The target was a reverse transcriptase domain from Aphididae.

Target sequence: MEKMVNKRLIWHLESSNIITKEQCGFRKNHSTIDILSTLHTDICNARNQKQHVILISFDLEKAYDMVWCNRVLKIIQTNGINGKMFLFLQNFLKNRKIQVRAHAELLKIHQTENGLPQGSVIRVTMFLLTINDIFKNIPKPTKHLLFADDCHIYCSRQNIKTTAEILQNSLDILHDWSLKTGFKFSAGKSQCITFHNRPNPNILLYLKSFLIPLGKHSAYLE

Starting minibinder sequence: SKKERLFEIFKEGFKPSFSDEEAEKLAEILMNFLKDLPDITMKELAKVFGFSEEVIEELEKLLNQ

Backbone model:
């Protein structure tokens, strides 16, 4: 039953072009190869033009566990999925329970409002819906890459301070997105990557107030 | 060869696995990154490609030969 519902859901999402073309994770006819080739070309072209390329690679903390079920259901309904399929998905998500046991007594069962069901094939499809708009409000010239929960943004400019300012604005927008969706970025497990060899003192990029570590030269992170 | 070992890493290190054609192209892209960006660290490369810790270990063995 679940596999048949998931196949119908995927068919609807793909035929209606609901999943952003940028998302390459878990999709037919989408290639990580094209994304990585484009990134390589962009970095090489920027270096040949003596631009400064900065890339931020994000870490989404417990991504599948942080999904708000009410948000998933709203996304599904807003995208034209109604009737029996919506009721199935609503029941599938709302009937999750946790048992809490304390000191020889079984505490009452608590329903959870967060997280996708473990071991579910529909879990992947619902996750793709929830992350689908992550880059919707990211302005040019910031470029972005999406492969399931592997998220990157990058920018190249002649001036490294301008590059950092553009990316910091994008990071602030992504932080707002995380507050609205319940996803959490781990700044400490995220990484700031530069594709040039010169020292870049005082390049400091933050998710809210937490520094994103620079991966190439630890001396610049102090 | 290094390209053959990279091909095997991409075939085994990801779920669902890449096709043979995809794994060959990814190995080629990784070789181009290493050629054109000689100062890229393994930590940075792992983040860009989404490598697991197991894949990182195999790559470090391969590249430190």
């Amino acid at each position: 039953m679940e596999k048949m519902v998931n196949k119908r859901l995927i068919w609807h999402l793909e035929s209606s072009n609901i999943i952003t073309k940028e998302q390459c994770g878990f999709r037919k006819n989408h290639s990580t190869i094209d994304i990585l080739s484009t990134l390589h070309t962009d970095i090489c072209n920027a270096r040949n033009q003596k631009q400064h390329v900065i890339l931020i690679s994000f870490d989404l903390e417990k991504a599948y566990d942080m999904v708000w079920c009410n948000r998933v259901l709203k996304i599904i309904q807003t995208n034209g999925i109604n009737g029996k399929m919506f009721l199935f998905l609503q029941n599938f998500l709302k009937n999750r329970k946790i048992q809490v046991r304390a000191h020889a007594e079984l505490l009452k069962i608590h329903q959870t409002e967060n997280g996708l069901p473990q071991g579910s094939v529909i879990r992947v499809t619902m996750f793709l819906l929830t992350i689908n708009d992550i880059f919707k409000n990211i302005p040019k010239p910031t470029k972005h890459l999406l492969f399931a929960d592997d998220c990157h943004i990058y920018c190249s400019r002649q001036n490294i301070k301008t590059t950092a300012e553009i990316l910091q604005n994008s990071l602030d927008i992504l932080h707002d997105w995380s507050l609205k969706t319940g996803f959490k970025f781990s700044a400490g497990k995220s990484q700031c990557i530069t594709f040039h060899n010169r020292p870049n003192p005082n390049i400091l990029l933050y998710l809210k107030s937490f520094l994103i570590p620079l991966g190439k030269h630890s001396a610049y992170l102090e | 060869s290094k390209k053959e070992r990279l091909f095997e890493i991409f075939k085994e290190g990801f779920k669902p696995s890449f096709s043979d054609e995809e794994a060959e192209k990814l190995a080629e892209i990784l070789m181009n990154f290493l050629k054109d960006l000689p100062d890229i660290t393994m930590k940075e490369l792992a983040k860009v490609f989404g490598f697991s810790e197991e894949v990182i270990e195999e790559l470090e063995k391969l590249l430190n030969q």

All structures, and all verdicts on whether a replacement strengthened, weakened or preserved binding, were computed rather than measured.

The first design made the replacement Leu37Arg in a binder loop, where leucine had rested against the target's Ile43 and Phe195. It was expected to hurt binding relative to the starting sequence. The binder adopted a different pose, with the arginine hydrogen bonding to the target's Thr32 and Cys24 backbone. A charged side chain was probably a poor fit for the hydrophobic patch that leucine had covered.

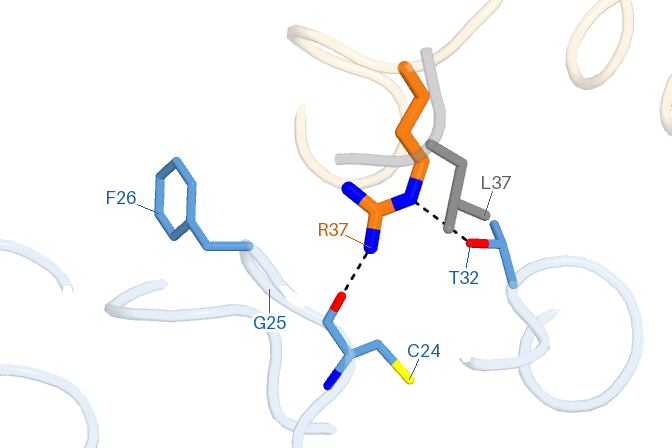
Leu37Arg near the target's Cys24 and Thr32, with the old binder laid onto the new pose, the old side chain gray, the new one orange and target residues blue. Each close-up shows one of several predicted models, with close polar atoms joined by dashes; the discussion ignores those that don't recur across predictions.

Asn32Met and Val48Phe came next, again on the starting sequence. Asn32, in the binder's second helix, had touched the target's His40 and hydrogen bonded to it through the backbone. Val48, in the third helix, had only grazed the target's Leu36, Leu39, His152, Ile193 and Phe195. The pair was expected to hurt greatly. No reliable pose emerged, so crowding by the phenylalanine remained a guess.

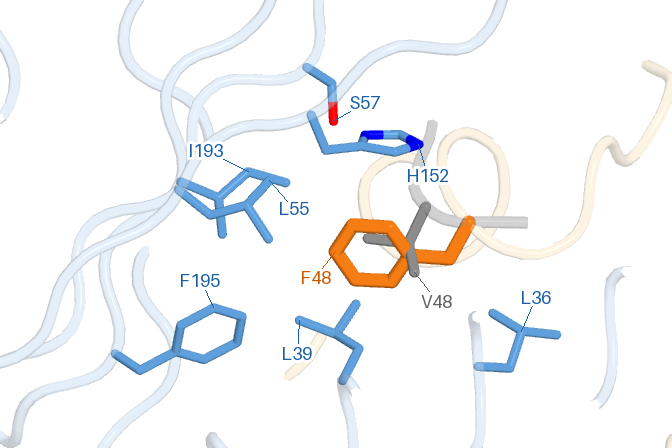
Val48Phe among the target's Leu36, Leu39, Leu55, His152, Ile193 and Phe195.

Leu26Met and Asp36Ser both altered the second helix. Leu26 had leaned on the target's Ile33, while Asp36 had hydrogen bonded to the target's His40 and touched Cys44. The prediction was that they would hurt. The binder docked differently, with methionine against the target's His40 and Ile43, and serine touching the target's Phe147 and hydrogen bonding to Asp150. Either original residue might have held the helix in place.

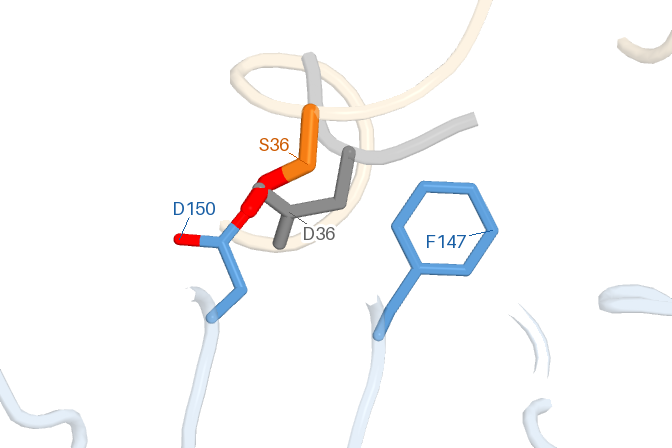
Asp36Ser beside the target's Phe147 and Asp150, with the old binder laid onto the new pose.

Leu37Ile exchanged the leucine on the target's Ile43 and Phe195 for its isomer. This was expected to help, and the design became the running best. Isoleucine kept both partners, and the binder's Asp39 gained a salt bridge to the target's Arg47. Branching closer to the backbone may have steadied the loop while preserving its hydrophobic contact.

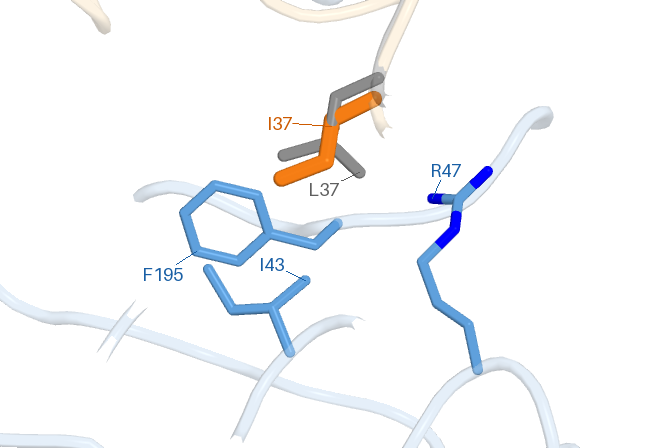
Leu37Ile with the target's Ile43, Arg47 and Phe195.

Pro38Asn and Glu44Gln were added to this design. Pro38, in the same loop, had no lasting target contact, and Glu44, in the third helix, lay against the target's Ile193. Together they were expected to hurt. The pose shifted, with asparagine hydrogen bonding to the backbone of the target's Ser218 and Ala219, and glutamine touching the target's Gln191 and Ile193. Despite other new contacts, the binder's Asp36 left the target's His40 and Cys44, and its Ile37 left the target's Ile43. Losing the rigid proline may have let the loop wander, though the lost charge could also have mattered.

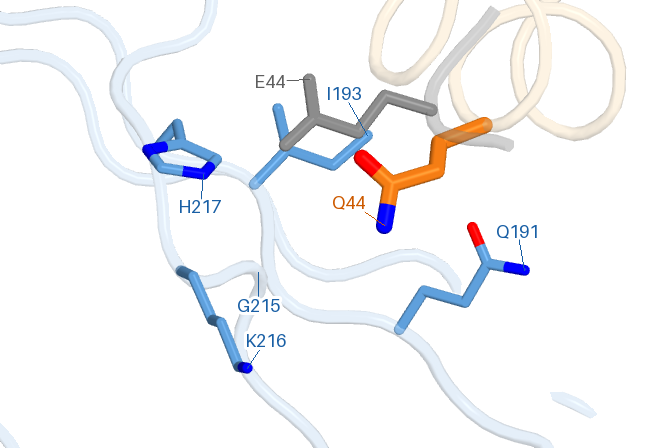
Glu44Gln near the target's Gln191, Ile193 and Lys216.

Another design paired Lys25Gln with Ile29Tyr in the second helix. Both old residues had touched the target's Ile33, and Ile29 also reached the target's Leu36. The pair was expected to hurt severely. The complex could not be modelled with confidence, leaving open whether tyrosine was too bulky or the lysine was missed.

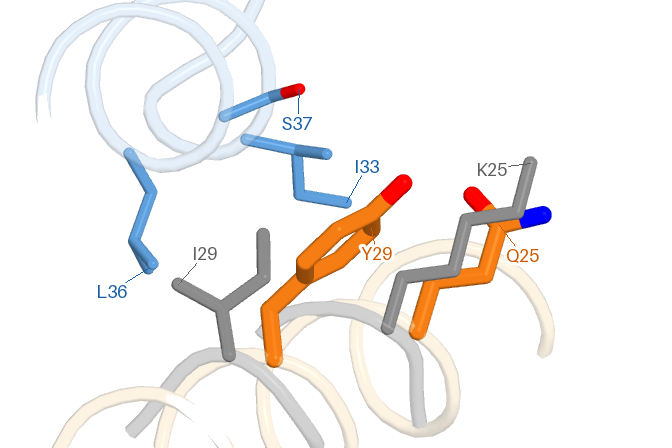
Ile29Tyr and Lys25Gln by the target's Ile33, Leu36 and Ser37.

Ile29Met was then combined with Ile40Tyr, replacing the isoleucine on the target's Ile33 and Leu36 and a loop isoleucine on the target's Phe195. Relative to the running best, this was expected to hurt a great deal. Again no dependable pose appeared. Compact, branched side chains may have suited these sites, but neither replacement could be blamed individually.

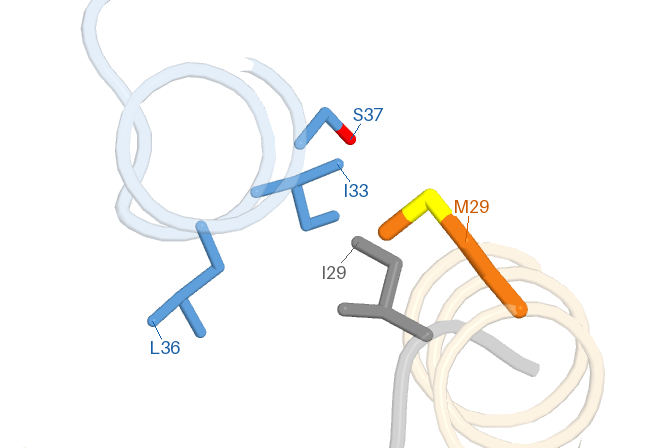
Ile29Met near the target's Ile33, Leu36 and Ser37, with the variant laid onto the earlier design's pose.

Glu44Trp put a large aromatic ring where glutamate had met the target's Ile193. It was expected to hurt. Tryptophan reached the target's Leu39, Leu55, Ile193 and Phe195, while the binder's Lys47 traded its hydrogen bond to the target's Lys189 backbone for one to Phe58. The ring found hydrophobic partners, but accommodating it apparently disturbed the third helix.

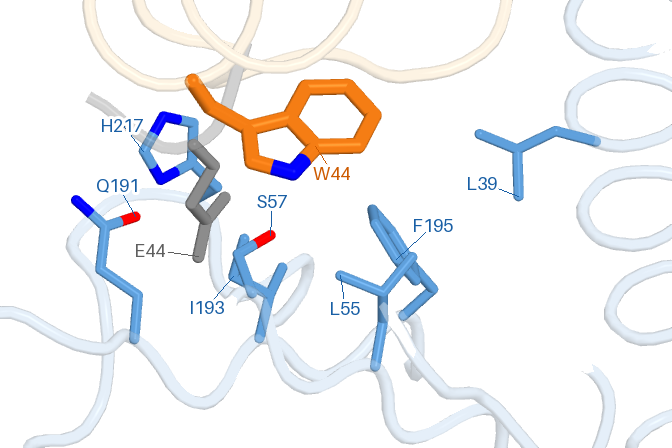
Glu44Trp among the target's Leu39, Leu55, Ile193 and Phe195.

Asn32Leu was tried with Ile37Leu, which restored the original loop residue. Asn32 had contacted the target's His40, and Ile37 the target's Ile43 and Phe195. Binding was expected to stay about the same, and the running best stood. Both leucines retained those partners, with Leu37 also touching the target's Arg47. The binder's position 32 bonded to the histidine through its backbone, which plausibly explained its tolerance, though opposing effects of the two replacements might have cancelled.

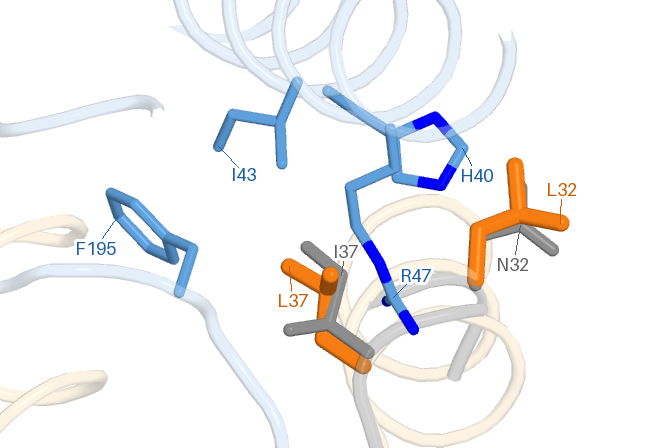
Ile37Leu and Asn32Leu with the target's His40, Ile43, Arg47 and Phe195.

Lys15Tyr and Asn32Lys changed a loop residue with no persistent target contact and the asparagine beside the target's His40. These were expected to help, and both were carried forward in a new running best. Tyr15 still had no regular partner, and Lys32 kept the asparagine's contacts. The binder's Ile29 moved from the target's Ile33 to Ser37 and His40. The second helix may have settled more comfortably, but the contacts did not clearly explain the gain.

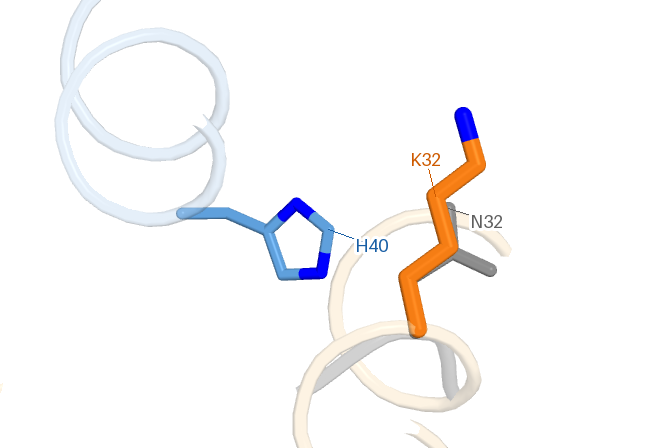
Asn32Lys beside the target's His40.

The next design joined Glu44Trp to Val48Ala. Glu44 had touched the target's Ile193 and Gly215, and Val48 had brushed the hydrophobic surface nearby. A large drop was predicted: the pair was expected to hurt. In a shifted pose, tryptophan met the target's Leu55, His152 and Ile193, while alanine made only faint contact. The binder's Lys32 lost its bond to the target's His40, and its Lys43 and Lys47 left the target's Gln191 and Ser57, respectively. Shrinking a neighbor apparently did not let the ring fit without displacing the binder.

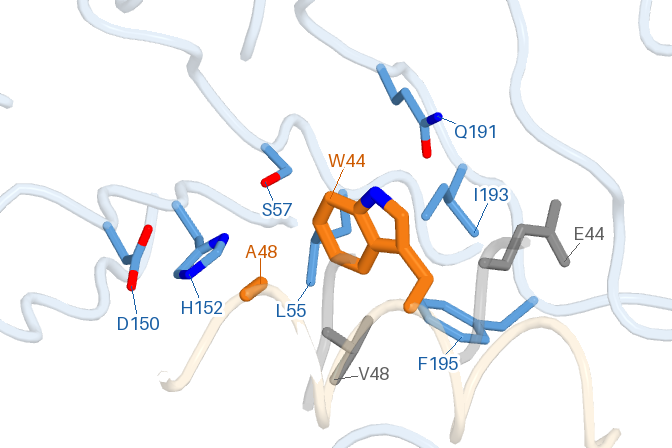
Glu44Trp and Val48Ala near the target's Leu55, Asp150, His152 and Ile193.

Ile37Gln placed a polar amide where isoleucine had rested on the target's Ile43. This was expected to hurt badly. Glutamine touched the target's Phe195 instead. Some contacts formed elsewhere, but the binder's Asp39 lost its salt bridge, its Phe33 left the target's Leu39, and its Lys32 lost the bond to the target's His40. Taken with the arginine result, this suggested that the site needed a hydrophobic side chain.

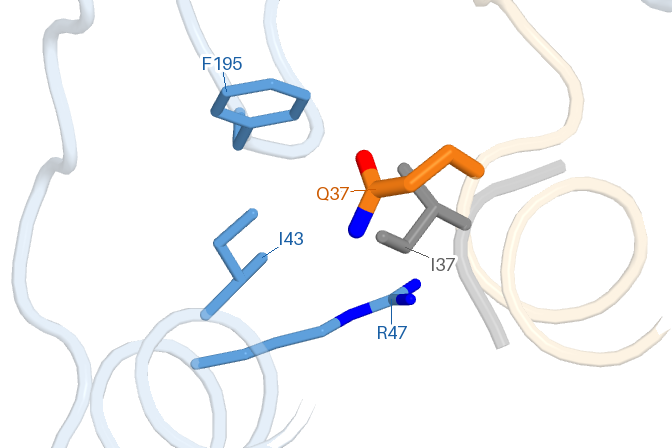
Ile37Gln with the target's Ile43, Arg47 and Phe195.

Glu22Tyr and Lys47Arg altered the second and third helices. Glu22 had scarcely reached the target's Ile33. Lys47 had lain along the target's Ser57 and Gln191 and hydrogen bonded to the Lys189 backbone. The combination was expected to help, and it became the running best. Tyrosine settled against the target's Ile33 and Glu113. Arginine kept the lysine's partners, added a hydrogen bond to the target's Ser57 and touched Ser190. The binder's Tyr15, Ser17 and Phe18 also engaged the target's Gln111. The broad ring and the extra hydrogen bond donors could each have contributed.

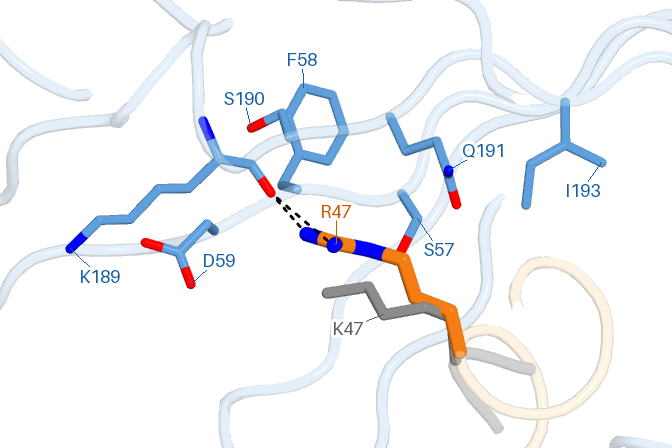
Lys47Arg near the target's Ser57, Lys189, Ser190 and Gln191.

Asp39Glu lengthened a loop residue that had formed salt bridges with the target's Arg47 and Lys216, plus hydrogen bonds with Asn197 and Lys216. It was expected to make little difference and was not kept. Glutamate retained the bridge to the target's Arg47 and touched Asn197, while the binder's own Arg47 lost contact with the target's Ser190. Preserving the negative charge seemed sufficient.

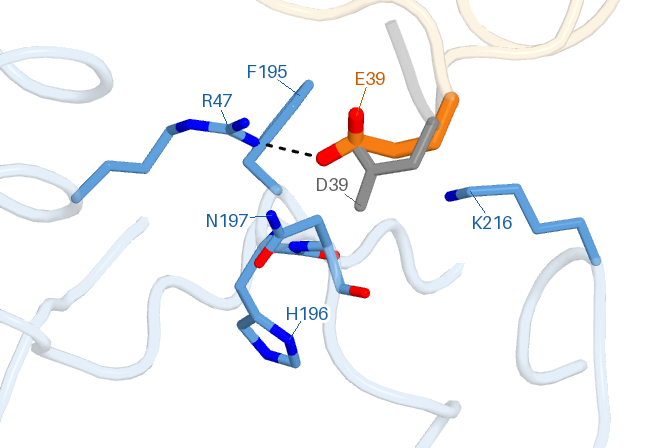
Asp39Glu with the target's Arg47, Asn197 and Lys216.

Tyr22Glu was then paired with Glu44Trp. Tyr22 had touched the target's Ile33 and Glu113, while Glu44 had contacted the target's Ile193, Gly215 and Lys216, hydrogen bonding to the Lys216 backbone. This design was expected to hurt markedly. The pose shifted, Glu22 kept only the target's Ile33, and tryptophan turned to the target's Leu55, Ile193 and Phe195. The binder's loop at positions 15 to 18 left the target's Gln111 for Phe26, Arg27 and Lys28. Either replacement might have driven that movement.

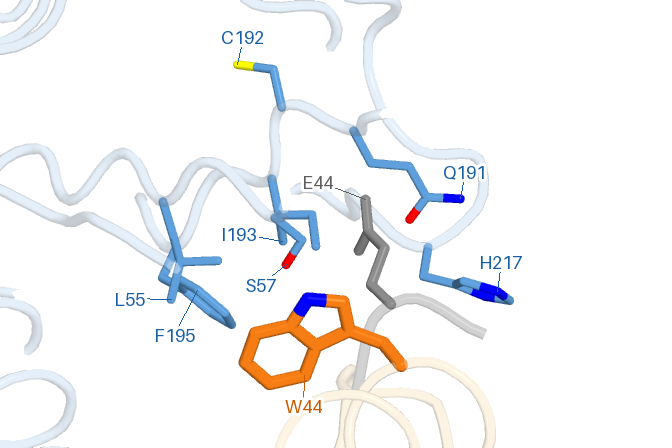
Glu44Trp near the target's Leu55, Gln191, Ile193 and Phe195.

Glu44Trp was also made alone on the running best, removing the same glutamate from the target's Ile193, Gly215 and Lys216. It was expected to hurt heavily. Tryptophan touched the target's Leu39, Leu55, Ile193 and Phe195 and hydrogen bonded to Ser57, yet the binder's loop again lost the target's Gln111. That loss therefore did not require removing Tyr22. The ring's bulk probably unsettled contacts far from its own site.

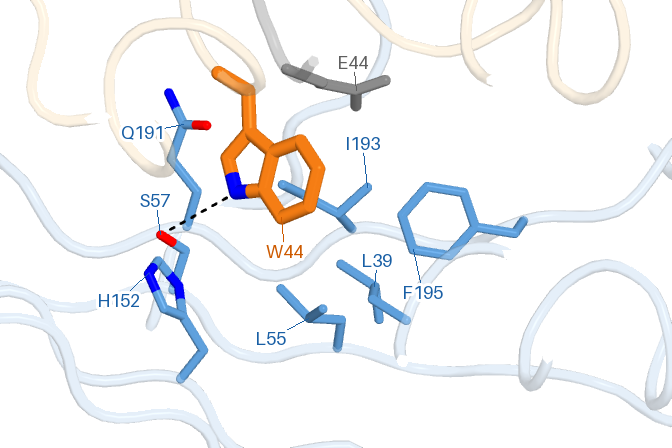
Glu44Trp among the target's Leu39, Leu55, Ser57, Ile193 and Phe195.

The best design overall carried Lys15Tyr, Glu22Tyr, Asn32Lys, Leu37Ile and Lys47Arg. It was predicted to bind far better than the start, with a confidently modelled interface.

Final sequence: SKKERLFEIFKEGFYPSFSDEYAEKLAEILMKFLKDIPDITMKELARVFGFSEEVIEELEKLLNQ

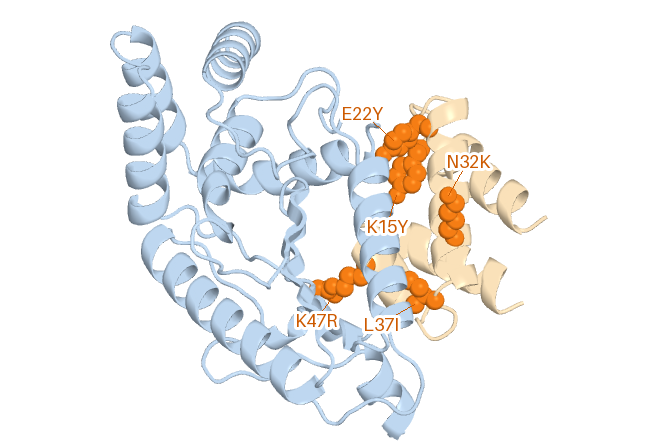
The whole final complex, with the target pale blue, the binder pale orange and side chains that differ from the start as orange spheres.

The predictions favored a second helix that laid Leu26, Ile29 and Phe33 along the target's helical surface from Ile33 to His40, with the binder's Asp36 hydrogen bonding to that histidine. Binder position 32 accepted several side chains. The following loop did best with an aliphatic residue at 37, against the target's Ile43 and Phe195, and accepted either acid at 39, facing the target's Arg47. In the third helix, they favored glutamate at 44, near the target's Ile193 and Lys216. Arginine at binder position 47, by the target's Ser57, and tyrosine at 22, by the target's Ile33 and Glu113, were favored as a pair.

The clearest things to avoid were polar or charged residues at binder position 37 and tryptophan at 44, whose added hydrophobic contacts never improved predicted binding. Replacements at binder positions 25, 26, 29, 36, 38, 40 and 48 also called for caution, although each was tested only alongside another.